The target was a HEPN domain-containing protein from Sulfolobaceae, a family of archaea that live in hot, acidic springs; the sequence used may be one domain of a longer protein. The binder was a nanobody, a single antibody domain that usually meets its target through three loops, CDR1, CDR2 and CDR3. All structures and all effects on binding described here were computed with a structure prediction model, and none was measured in a laboratory.

Target sequence: MQKGFYNLVLFNIEQSIQLNLKYLIFLLTGDFPKTHKISDLFKFIKTLNDPCHLYNFYENNKDFLTIIEFSYISSRYLPQTFSEEDAKKALKLGEEFDIVIEKCMKIMQKS

Starting nanobody sequence: QVQLVESGGGLVQPGRSLRLSCAASGYSIRNLRVAWYRQAPGKQRELVASIRGSGSTDYADSVKGRFTISRDNGKNTVYLQMNSLKPEDTAVYYCNVGIGIYWGQGTQVTVSS

Folding the sequences together gives this model.
Amino acid sequence: MQKGFYNLVLFNIEQSIQLNLKYLIFLLTGDFPKTHKISDLFKFIKTLNDPCHLYNFYENNKDFLTIIEFSYISSRYLPQTFSEEDAKKALKLGEEFDIVIEKCMKIMQKS
Amino acid sequence: QVQLVESGGGLVQPGRSLRLSCAASGYSIRNLRVAWYRQAPGKQRELVASIRGSGSTDYADSVKGRFTISRDNGKNTVYLQMNSLKPEDTAVYYCNVGIGIYWGQGTQVTVSS
Repeated sequence: MQKGFYNLVLFNIEQSIQLNLKYLIFLLTGDFPKTHKISDLFKFIKTLNDPCHLYNFYENNKDFLTIIEFSYISSRYLPQTFSEEDAKKALKLGEEFDIVIEKCMKIMQKS
Repeated sequence: QVQLVESGGGLVQPGRSLRLSCAASGYSIRNLRVAWYRQAPGKQRELVASIRGSGSTDYADSVKGRFTISRDNGKNTVYLQMNSLKPEDTAVYYCNVGIGIYWGQGTQVTVSS
């Protein structure tokens, strides 16, 4: 597989996580957040009482989420080459995040 | 355990004022959207006023200039100041936290001669 494909996988996972966190913050606050940084979005959710424990997901995956966050920055400033292993980890993390965020949305709707 | 305590409703004459309170315990409403809705008998629930996490506010046209929503983060409370009350303001007023996420039980406001 091409090296550009692996970078695109990480970028797409980062975008999916970022957009879902922004939407959750909108549901809670009525405002879309101004930051694009995943780490800032998770920290902000913690200040909103984090009713579905999204900060635990962040803490448990912090090292790799930092790499994913930098893939967004690096694609804009400096080229970064990611491996097939990195892409597989990102896909798995994205699937795990999708489960957590879906549960979170159900909790928000039930309240 | 989240508890919303609504207060300040009552019976008043036209032209008088009331202040509704929406106080949360066990759950911080700092930076959360809080809104007041009202429902008159036989009518759909309608948005009256909202305050977003940013502090930006919105009002229904029918209450603009008469009602003021405000937040006191120190007391974990949002207020609705209702001035120049009219019979048309008679309704049950509900506090809502988030976009439709949590609702209070409501407080009755009755404006009549």

Residues are numbered sequentially along each chain, so the nanobody numbers do not follow an antibody numbering scheme.

The site on the target combined a greasy helical stretch with a more polar loop. F26, L27, L28 and T29 sat at the end of one helix, and G30 and D31 followed in the loop after it. L48 (in a helix), N49 and P51 (in a loop) lay to one side, with M108 and S111 near the end of the chain.

In the starting model, all three binder loops touched this site. In CDR1, Y27 packed against the target's N49, L32 sat on L28 and L48, and R33 covered T29 and G30 while its backbone hydrogen-bonded to the backbone of L28. In CDR2, R52 lay against G30 and D31 and formed a salt bridge with D31. G53 paired backbone to backbone with T29, and its backbone also hydrogen-bonded to D31, while S54 reached D31 through both its backbone and its side chain. In CDR3, I99 packed on F26 and L27 and shared a backbone hydrogen bond with L27, and I101 rested on M108. This design was the first reference.

The first mutant was L32Q, in CDR1, and the mutation was predicted to be strongly harmful. L32 had packed on the target's L28 and L48. With Q32 the model gave no dependable placement, so its new contacts are unknown. Glutamine's polar amide probably suits two leucines poorly. The reference stayed as it was.

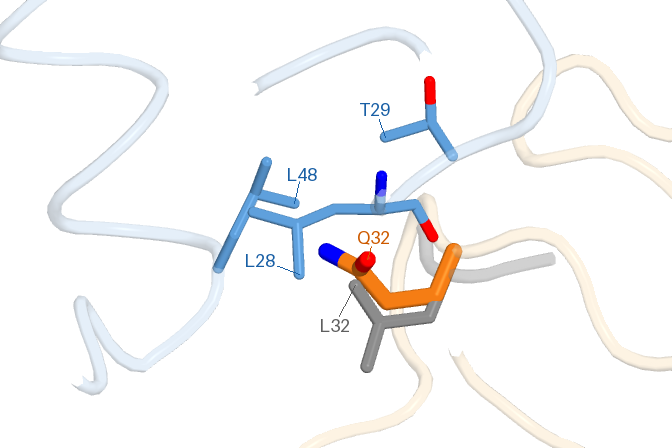
L32Q laid onto the reference's pose, with the old side chain in gray, the new one in orange and the target's L28, T29 and L48 in blue. Only one of the repeated predictions is pictured each time, with dashes for its possible hydrogen bonds; the text follows the consensus of the predictions, so the two can differ.

The next mutant, S56G/T57I, changed two neighbouring CDR2 residues and was predicted to bind more tightly than the reference. Neither S56 nor T57 had held a steady contact with the target, and neither did G56 or I57. The contacts therefore do not explain the gain, and the two mutations were not separated, so the credit cannot be assigned to either. Both were carried forward, and the nanobody with G56 and I57 became the reference.

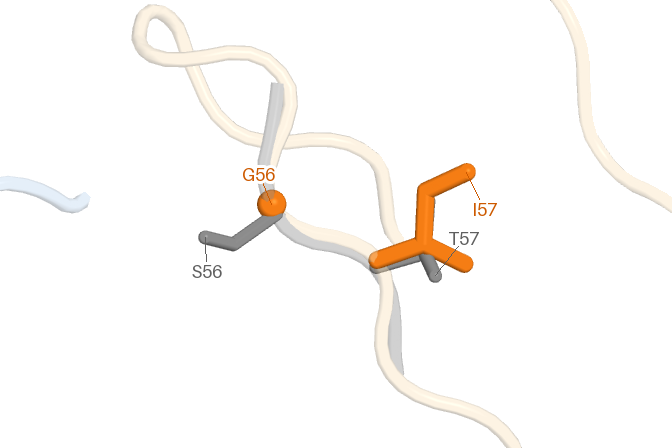
S56G/T57I in CDR2, with no target residue close enough to be drawn.

In L32F, the CDR1 leucine became phenylalanine, and the change was predicted to be harmless, with binding about equal to the reference. F32 packed on the target's L28 and L48 just as L32 had. The aromatic ring is larger but still nonpolar, which likely let it serve the same greasy patch. The reference was not changed.

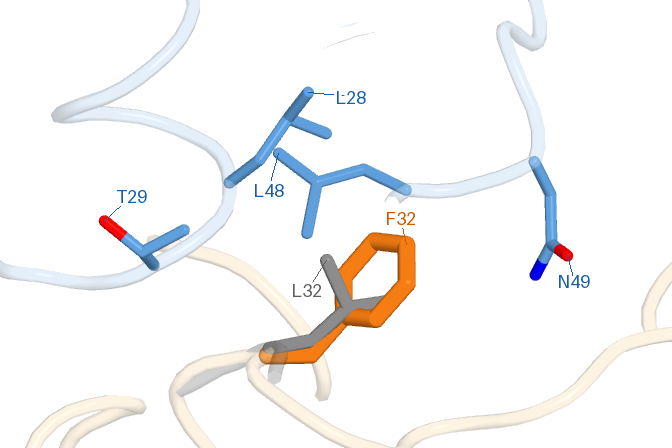
L32F beside the target's L28, T29, L48 and N49.

R33S/Y102H paired a CDR1 mutation with one in CDR3, and it was predicted to destabilize the complex severely. R33 had covered the target's T29 and G30 and paired through its backbone with L28, while Y102 had touched S111 near the end of the target chain. Neither S33 nor H102 could be placed reliably. Serine is much smaller than arginine and would cover less of the target, but this mutant alone could not show which mutation did the damage. The reference was kept.

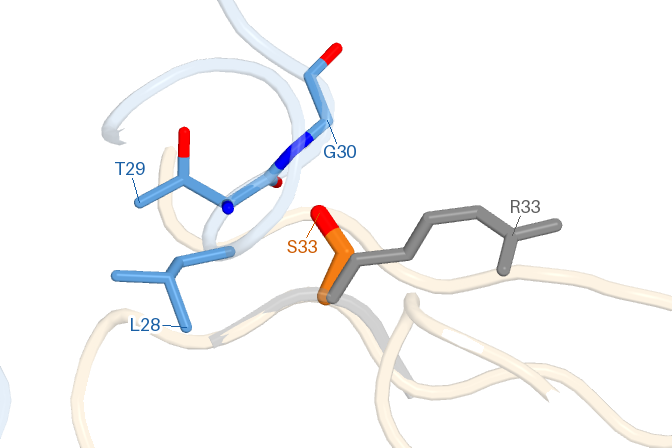
R33S laid onto the reference's pose, beside the target's L28, T29 and G30.

R33T tested position 33 by itself, and it too was predicted to bind far more weakly than the reference. The arginine's packing on T29 and G30 and its backbone bond to L28 were the contacts at stake, and the model offered no trustworthy position for T33. Threonine is short and uncharged, so a loss of reach is a reasonable inference. The result also showed that a change at position 33 could be enough to spoil the predicted complex without any change at Y102. The reference remained in place.

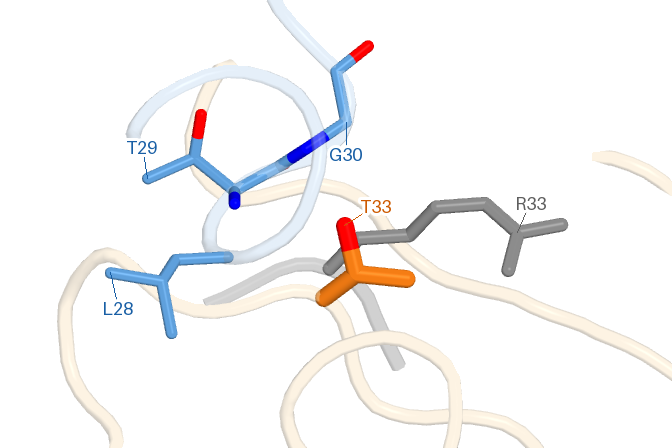
R33T beside the target's L28, T29 and G30.

G98F/I99L altered two adjacent residues in CDR3 and was predicted to be very harmful. G98 had only grazed the target's L27 and L28, whereas F98 packed on L28 and M108. L99 kept the packing on L27 but lost I99's contact with F26 and its backbone bond to L27. Further away, the G53 backbone bond to D31, the I101 contact with L27 and the Y102 contact with S111 also disappeared. The bulky phenylalanine may have pushed the loop out of place, though the two mutations were not separated here. The reference stood.

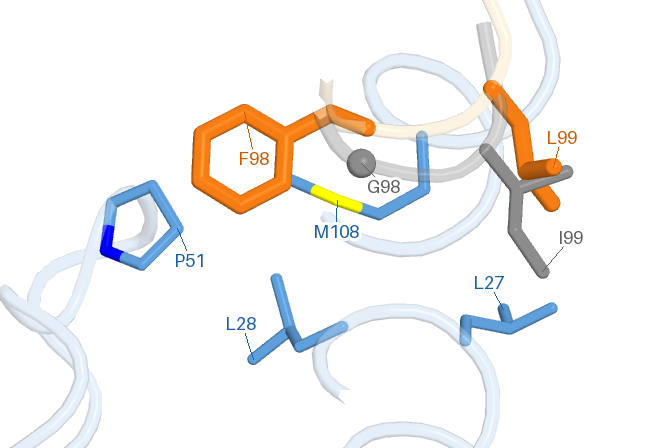
G98F/I99L with the old binder laid onto the new pose, beside the target's L27, L28, P51 and M108.

S28A, in CDR1, was predicted to be harmless, leaving binding about level with the reference. S28 had hydrogen-bonded to the target's N49 through its backbone, and A28 made the same bond. Since the side chain took no part in that contact, removing its hydroxyl probably cost little. The mutation was not carried forward.

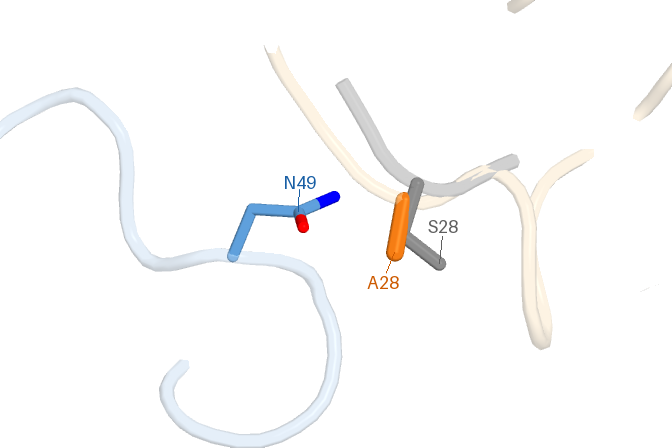
S28A beside the target's N49.

L32I/G98A combined a CDR1 mutation with one in CDR3, and the pair was predicted to make no real difference. I32 kept the packing on the target's L28 and L48. A98 packed on L28, where G98 had only brushed L27 and L28. Both new side chains are small to medium in size and nonpolar, which fits these leucines. The reference was left unchanged.

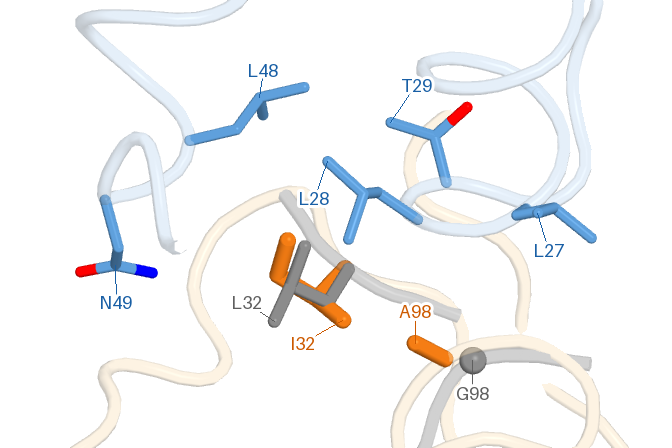
L32I/G98A beside the target's L27, L28, T29, L48 and N49.

S28R/G98E put a positive charge in CDR1 and a negative one in CDR3, and the mutant was predicted to bind far more weakly. S28's backbone had bonded to N49, and G98 had lain lightly against L27 and L28. The model settled on no clear position for R28 or E98. A charged glutamate facing two leucines is a likely problem, but the mutations came together and R28 cannot be cleared. The reference carried over.

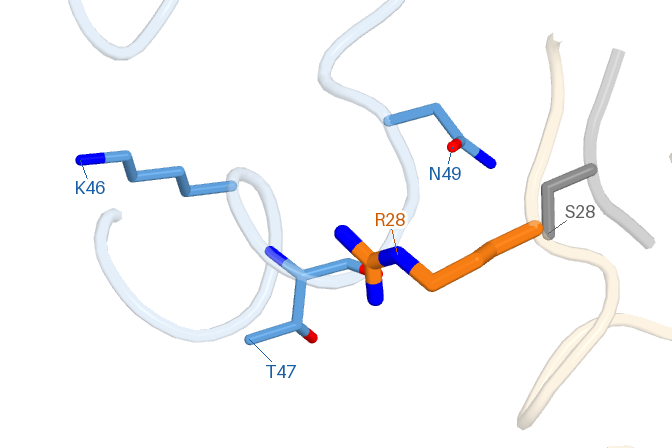
S28R beside the target's K46, T47 and N49.

G100K, in CDR3, was predicted to stabilize the complex relative to the reference. G100 had no steady contact with the target, and neither did K100. The one recorded difference was nearby, where I99 now also packed on the target's G30. That is thin evidence for a cause, so the gain is best left unexplained. The mutation was carried forward, giving a reference with G56, I57 and K100.

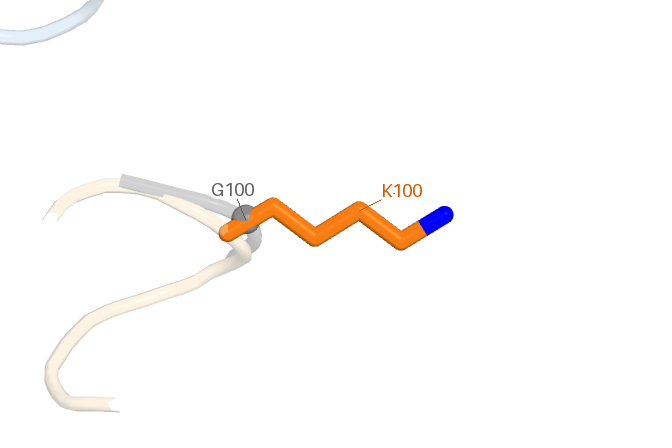
G100K in CDR3, with no target residue close enough to be drawn.

R52P/S54D changed two CDR2 residues that both faced the target's D31, and it was predicted to be severely harmful. R52 had packed on G30 and D31 and formed the salt bridge, while S54 had hydrogen-bonded to D31 through its backbone and side chain. No reliable placement emerged for P52 or D54. The pair removed a positive charge and added a negative one near an acidic residue, so repulsion is a plausible reason, with the share of each mutation unknown. The reference did not move.

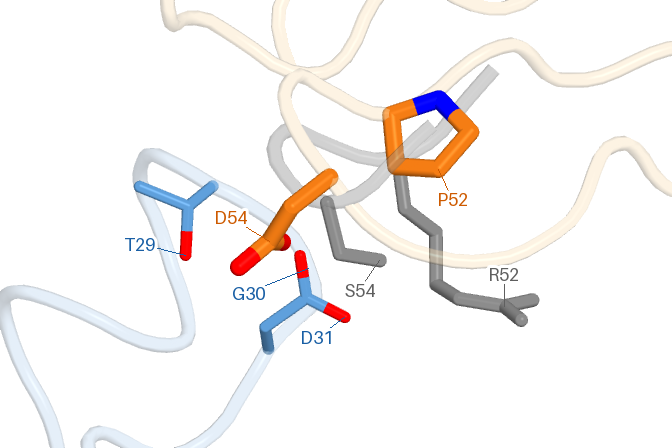
R52P/S54D laid onto the reference's pose, beside the target's T29, G30 and D31.

G98L placed a larger greasy side chain in CDR3 without any other mutation, and it was predicted to destabilize the complex strongly. L98 did pack on the target's L28, and I101 gained a contact with I107. Against that, I99 lost its backbone bond to L27 and its packing on G30, and G53 lost its backbone bond to D31. The added bulk probably disturbed the contacts around it. The reference was retained.

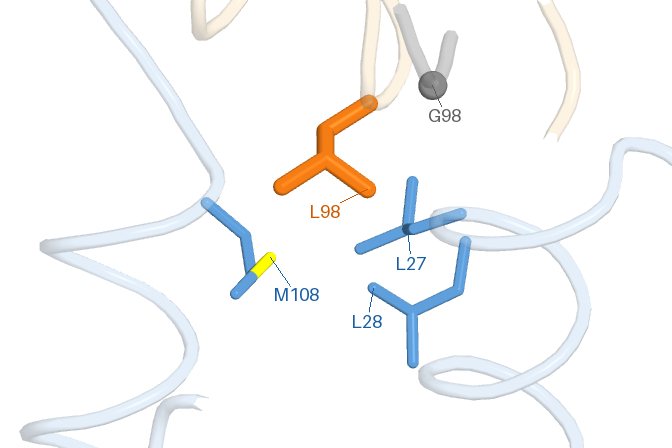
G98L beside the target's L27, L28 and M108.

R52S/I101Y joined a CDR2 mutation to one in CDR3 and was predicted to be strongly harmful. R52 had held D31 by charge and packed on G30, and I101 had packed on L27 and M108. Neither S52 nor Y101 was placed with any certainty. Serine cannot replace arginine's charge, which may account for part of the loss, but the effect of Y101 was not isolated. The reference was unchanged.

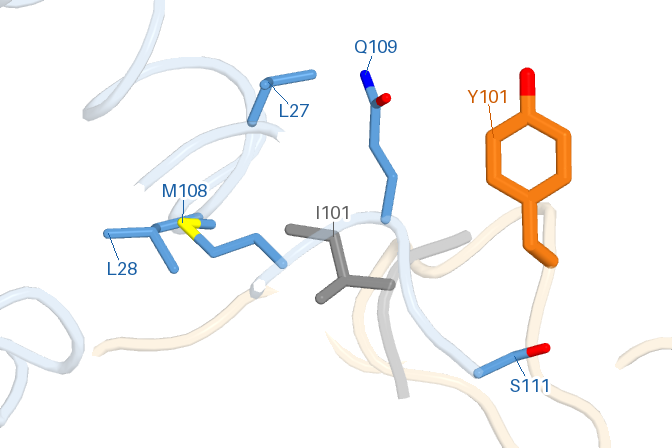
I101Y laid onto the reference's pose, beside the target's L27, L28, M108, Q109 and S111.

I99P, in CDR3, was predicted to bind more weakly than the reference, a plain loss rather than a drastic one. I99 had packed on F26, L27 and G30 and paired with the backbone of L27. P99 packed on L28 and M108 instead, and the backbone bond was gone. I101 shifted too, leaving L27 and touching I107 and K110. Proline is a poor partner for backbone hydrogen bonds, which probably contributed. The reference was kept.

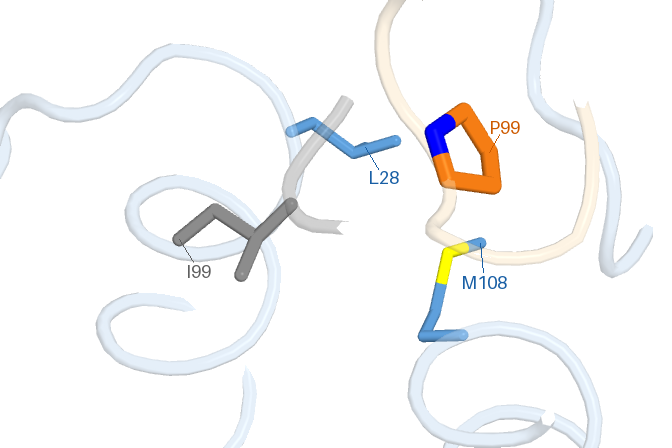
I99P with the old binder laid onto the new pose, beside the target's L28 and M108.

L32Y was predicted to leave binding about where it was. Y32, in CDR1, packed on the target's L28 and L48 as the leucine had, and its side chain added hydrogen bonds to the backbone of L48 and to N49. I99 lost its contact with G30. Tyrosine's aromatic ring can sit against greasy residues while its hydroxyl bonds to polar groups, yet the extra bonds brought no predicted gain. The reference stayed.

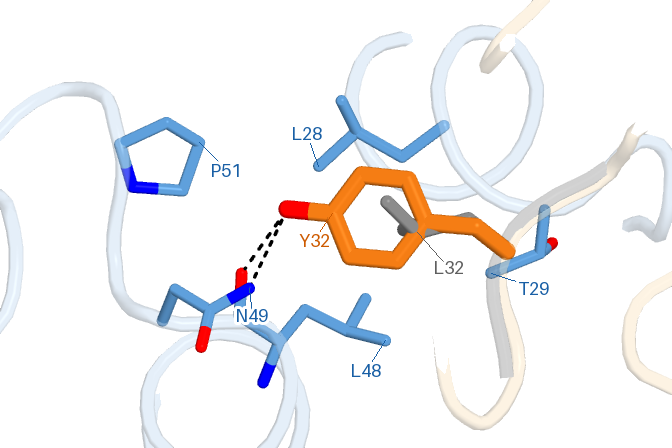
L32Y beside the target's L28, T29, L48, N49 and P51.

R33H/G53R, with one mutation in CDR1 and one in CDR2, was predicted to be severely harmful. H33 nevertheless kept the packing on T29 and G30 and the backbone bond to L28. R53 kept both of G53's backbone bonds, to T29 and D31, and added packing on T29 and F44. The contacts do not explain this result, and the mutations were not separated. The reference was not replaced.

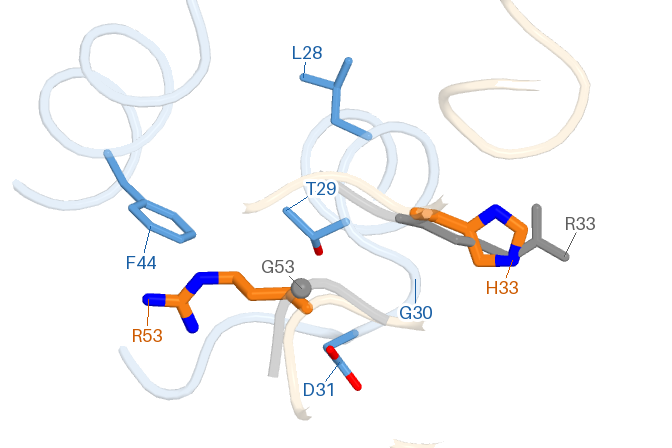
R33H/G53R beside the target's L28, T29, G30, D31 and F44.

R30I/R52K was predicted to be harmless overall, about equal to the reference. R30, in CDR1, had merely skimmed L48, and I30 made no steady contact. K52, in CDR2, still packed on G30 and D31, although the salt bridge was no longer seen. The G53 backbone bond to D31 and the I99 contact with G30 were lost as well. Lysine keeps the positive charge, which may be why D31 tolerated the swap. The reference held.

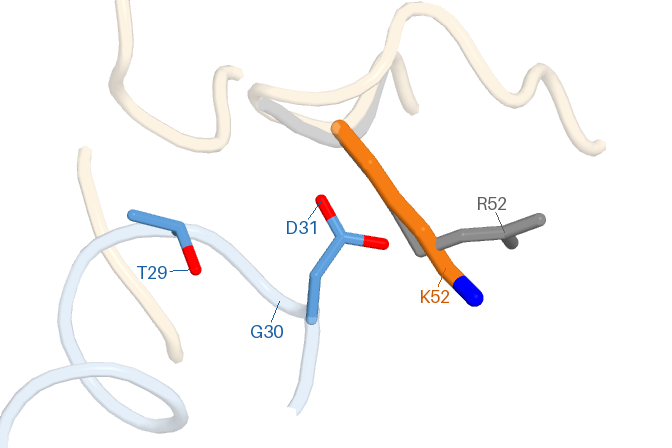
R52K beside the target's T29, G30 and D31.

R30T/G98Q was predicted to bind far more weakly than the reference. T30 made no steady contact in place of R30's light touch on L48, while Q98 packed on L28. I99 lost F26 and G30, and I101 lost L27. Glutamine is both larger and more polar than glycine, so it may have upset the greasy CDR3 contacts, though R30T was never tested alone. The reference did not change.

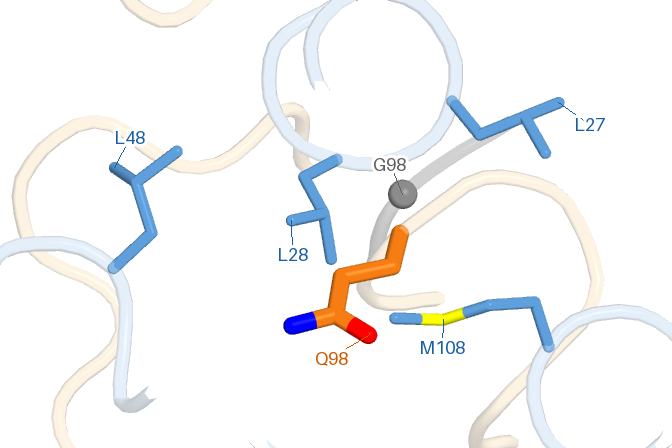
G98Q beside the target's L27, L28, L48 and M108.

The best design was therefore the starting nanobody with S56G, T57I and G100K. It was predicted to bind far more tightly than the start, and its modelled interface carried moderate confidence.

Final nanobody sequence: QVQLVESGGGLVQPGRSLRLSCAASGYSIRNLRVAWYRQAPGKQRELVASIRGSGGIDYADSVKGRFTISRDNGKNTVYLQMNSLKPEDTAVYYCNVGIKIYWGQGTQVTVSS

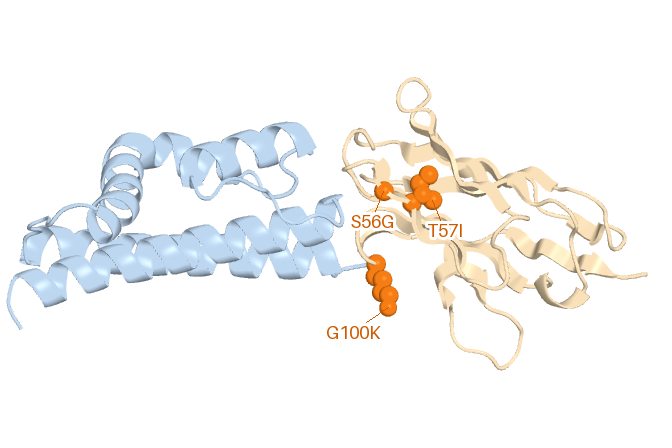
The whole final complex, with the target in pale blue, the binder in pale orange and the side chains that differ from the start as orange spheres.

The predictions favor a binder that covers the target's greasy helix end and also answers the charge on D31. Position 32 needs a side chain that can pack on L28 and L48. Leucine, phenylalanine and tyrosine all served, as did isoleucine alongside G98A, while glutamine did not. Position 33 favors arginine over T29 and G30: threonine failed alone, and serine and histidine failed in pairs.

Near D31, position 52 favors a positive charge. Lysine was tolerated together with R30I, whereas proline and serine appeared in harmful pairs. S54 is best kept, since S54D was tried only beside R52P. G53 is also safer left as glycine, though its one replacement came with R33H.

In CDR3, position 98 should stay small. Alanine was tolerated with L32I, leucine was harmful alone, and phenylalanine, glutamate and glutamine all came in harmful pairs. Isoleucine is favored at 99, where it packs on F26 and L27 and pairs with the backbone of L27, and proline is best avoided. I101 covers L27 and M108, but its only replacement, tyrosine, came with R52S, so its own importance is less certain.

Added contacts were a poor guide by themselves: L98 and R53 both gained packing in mutants predicted to be far worse. The predicted gains came from positions 56, 57 and 100, which did not steadily touch the target, and their cause remains open.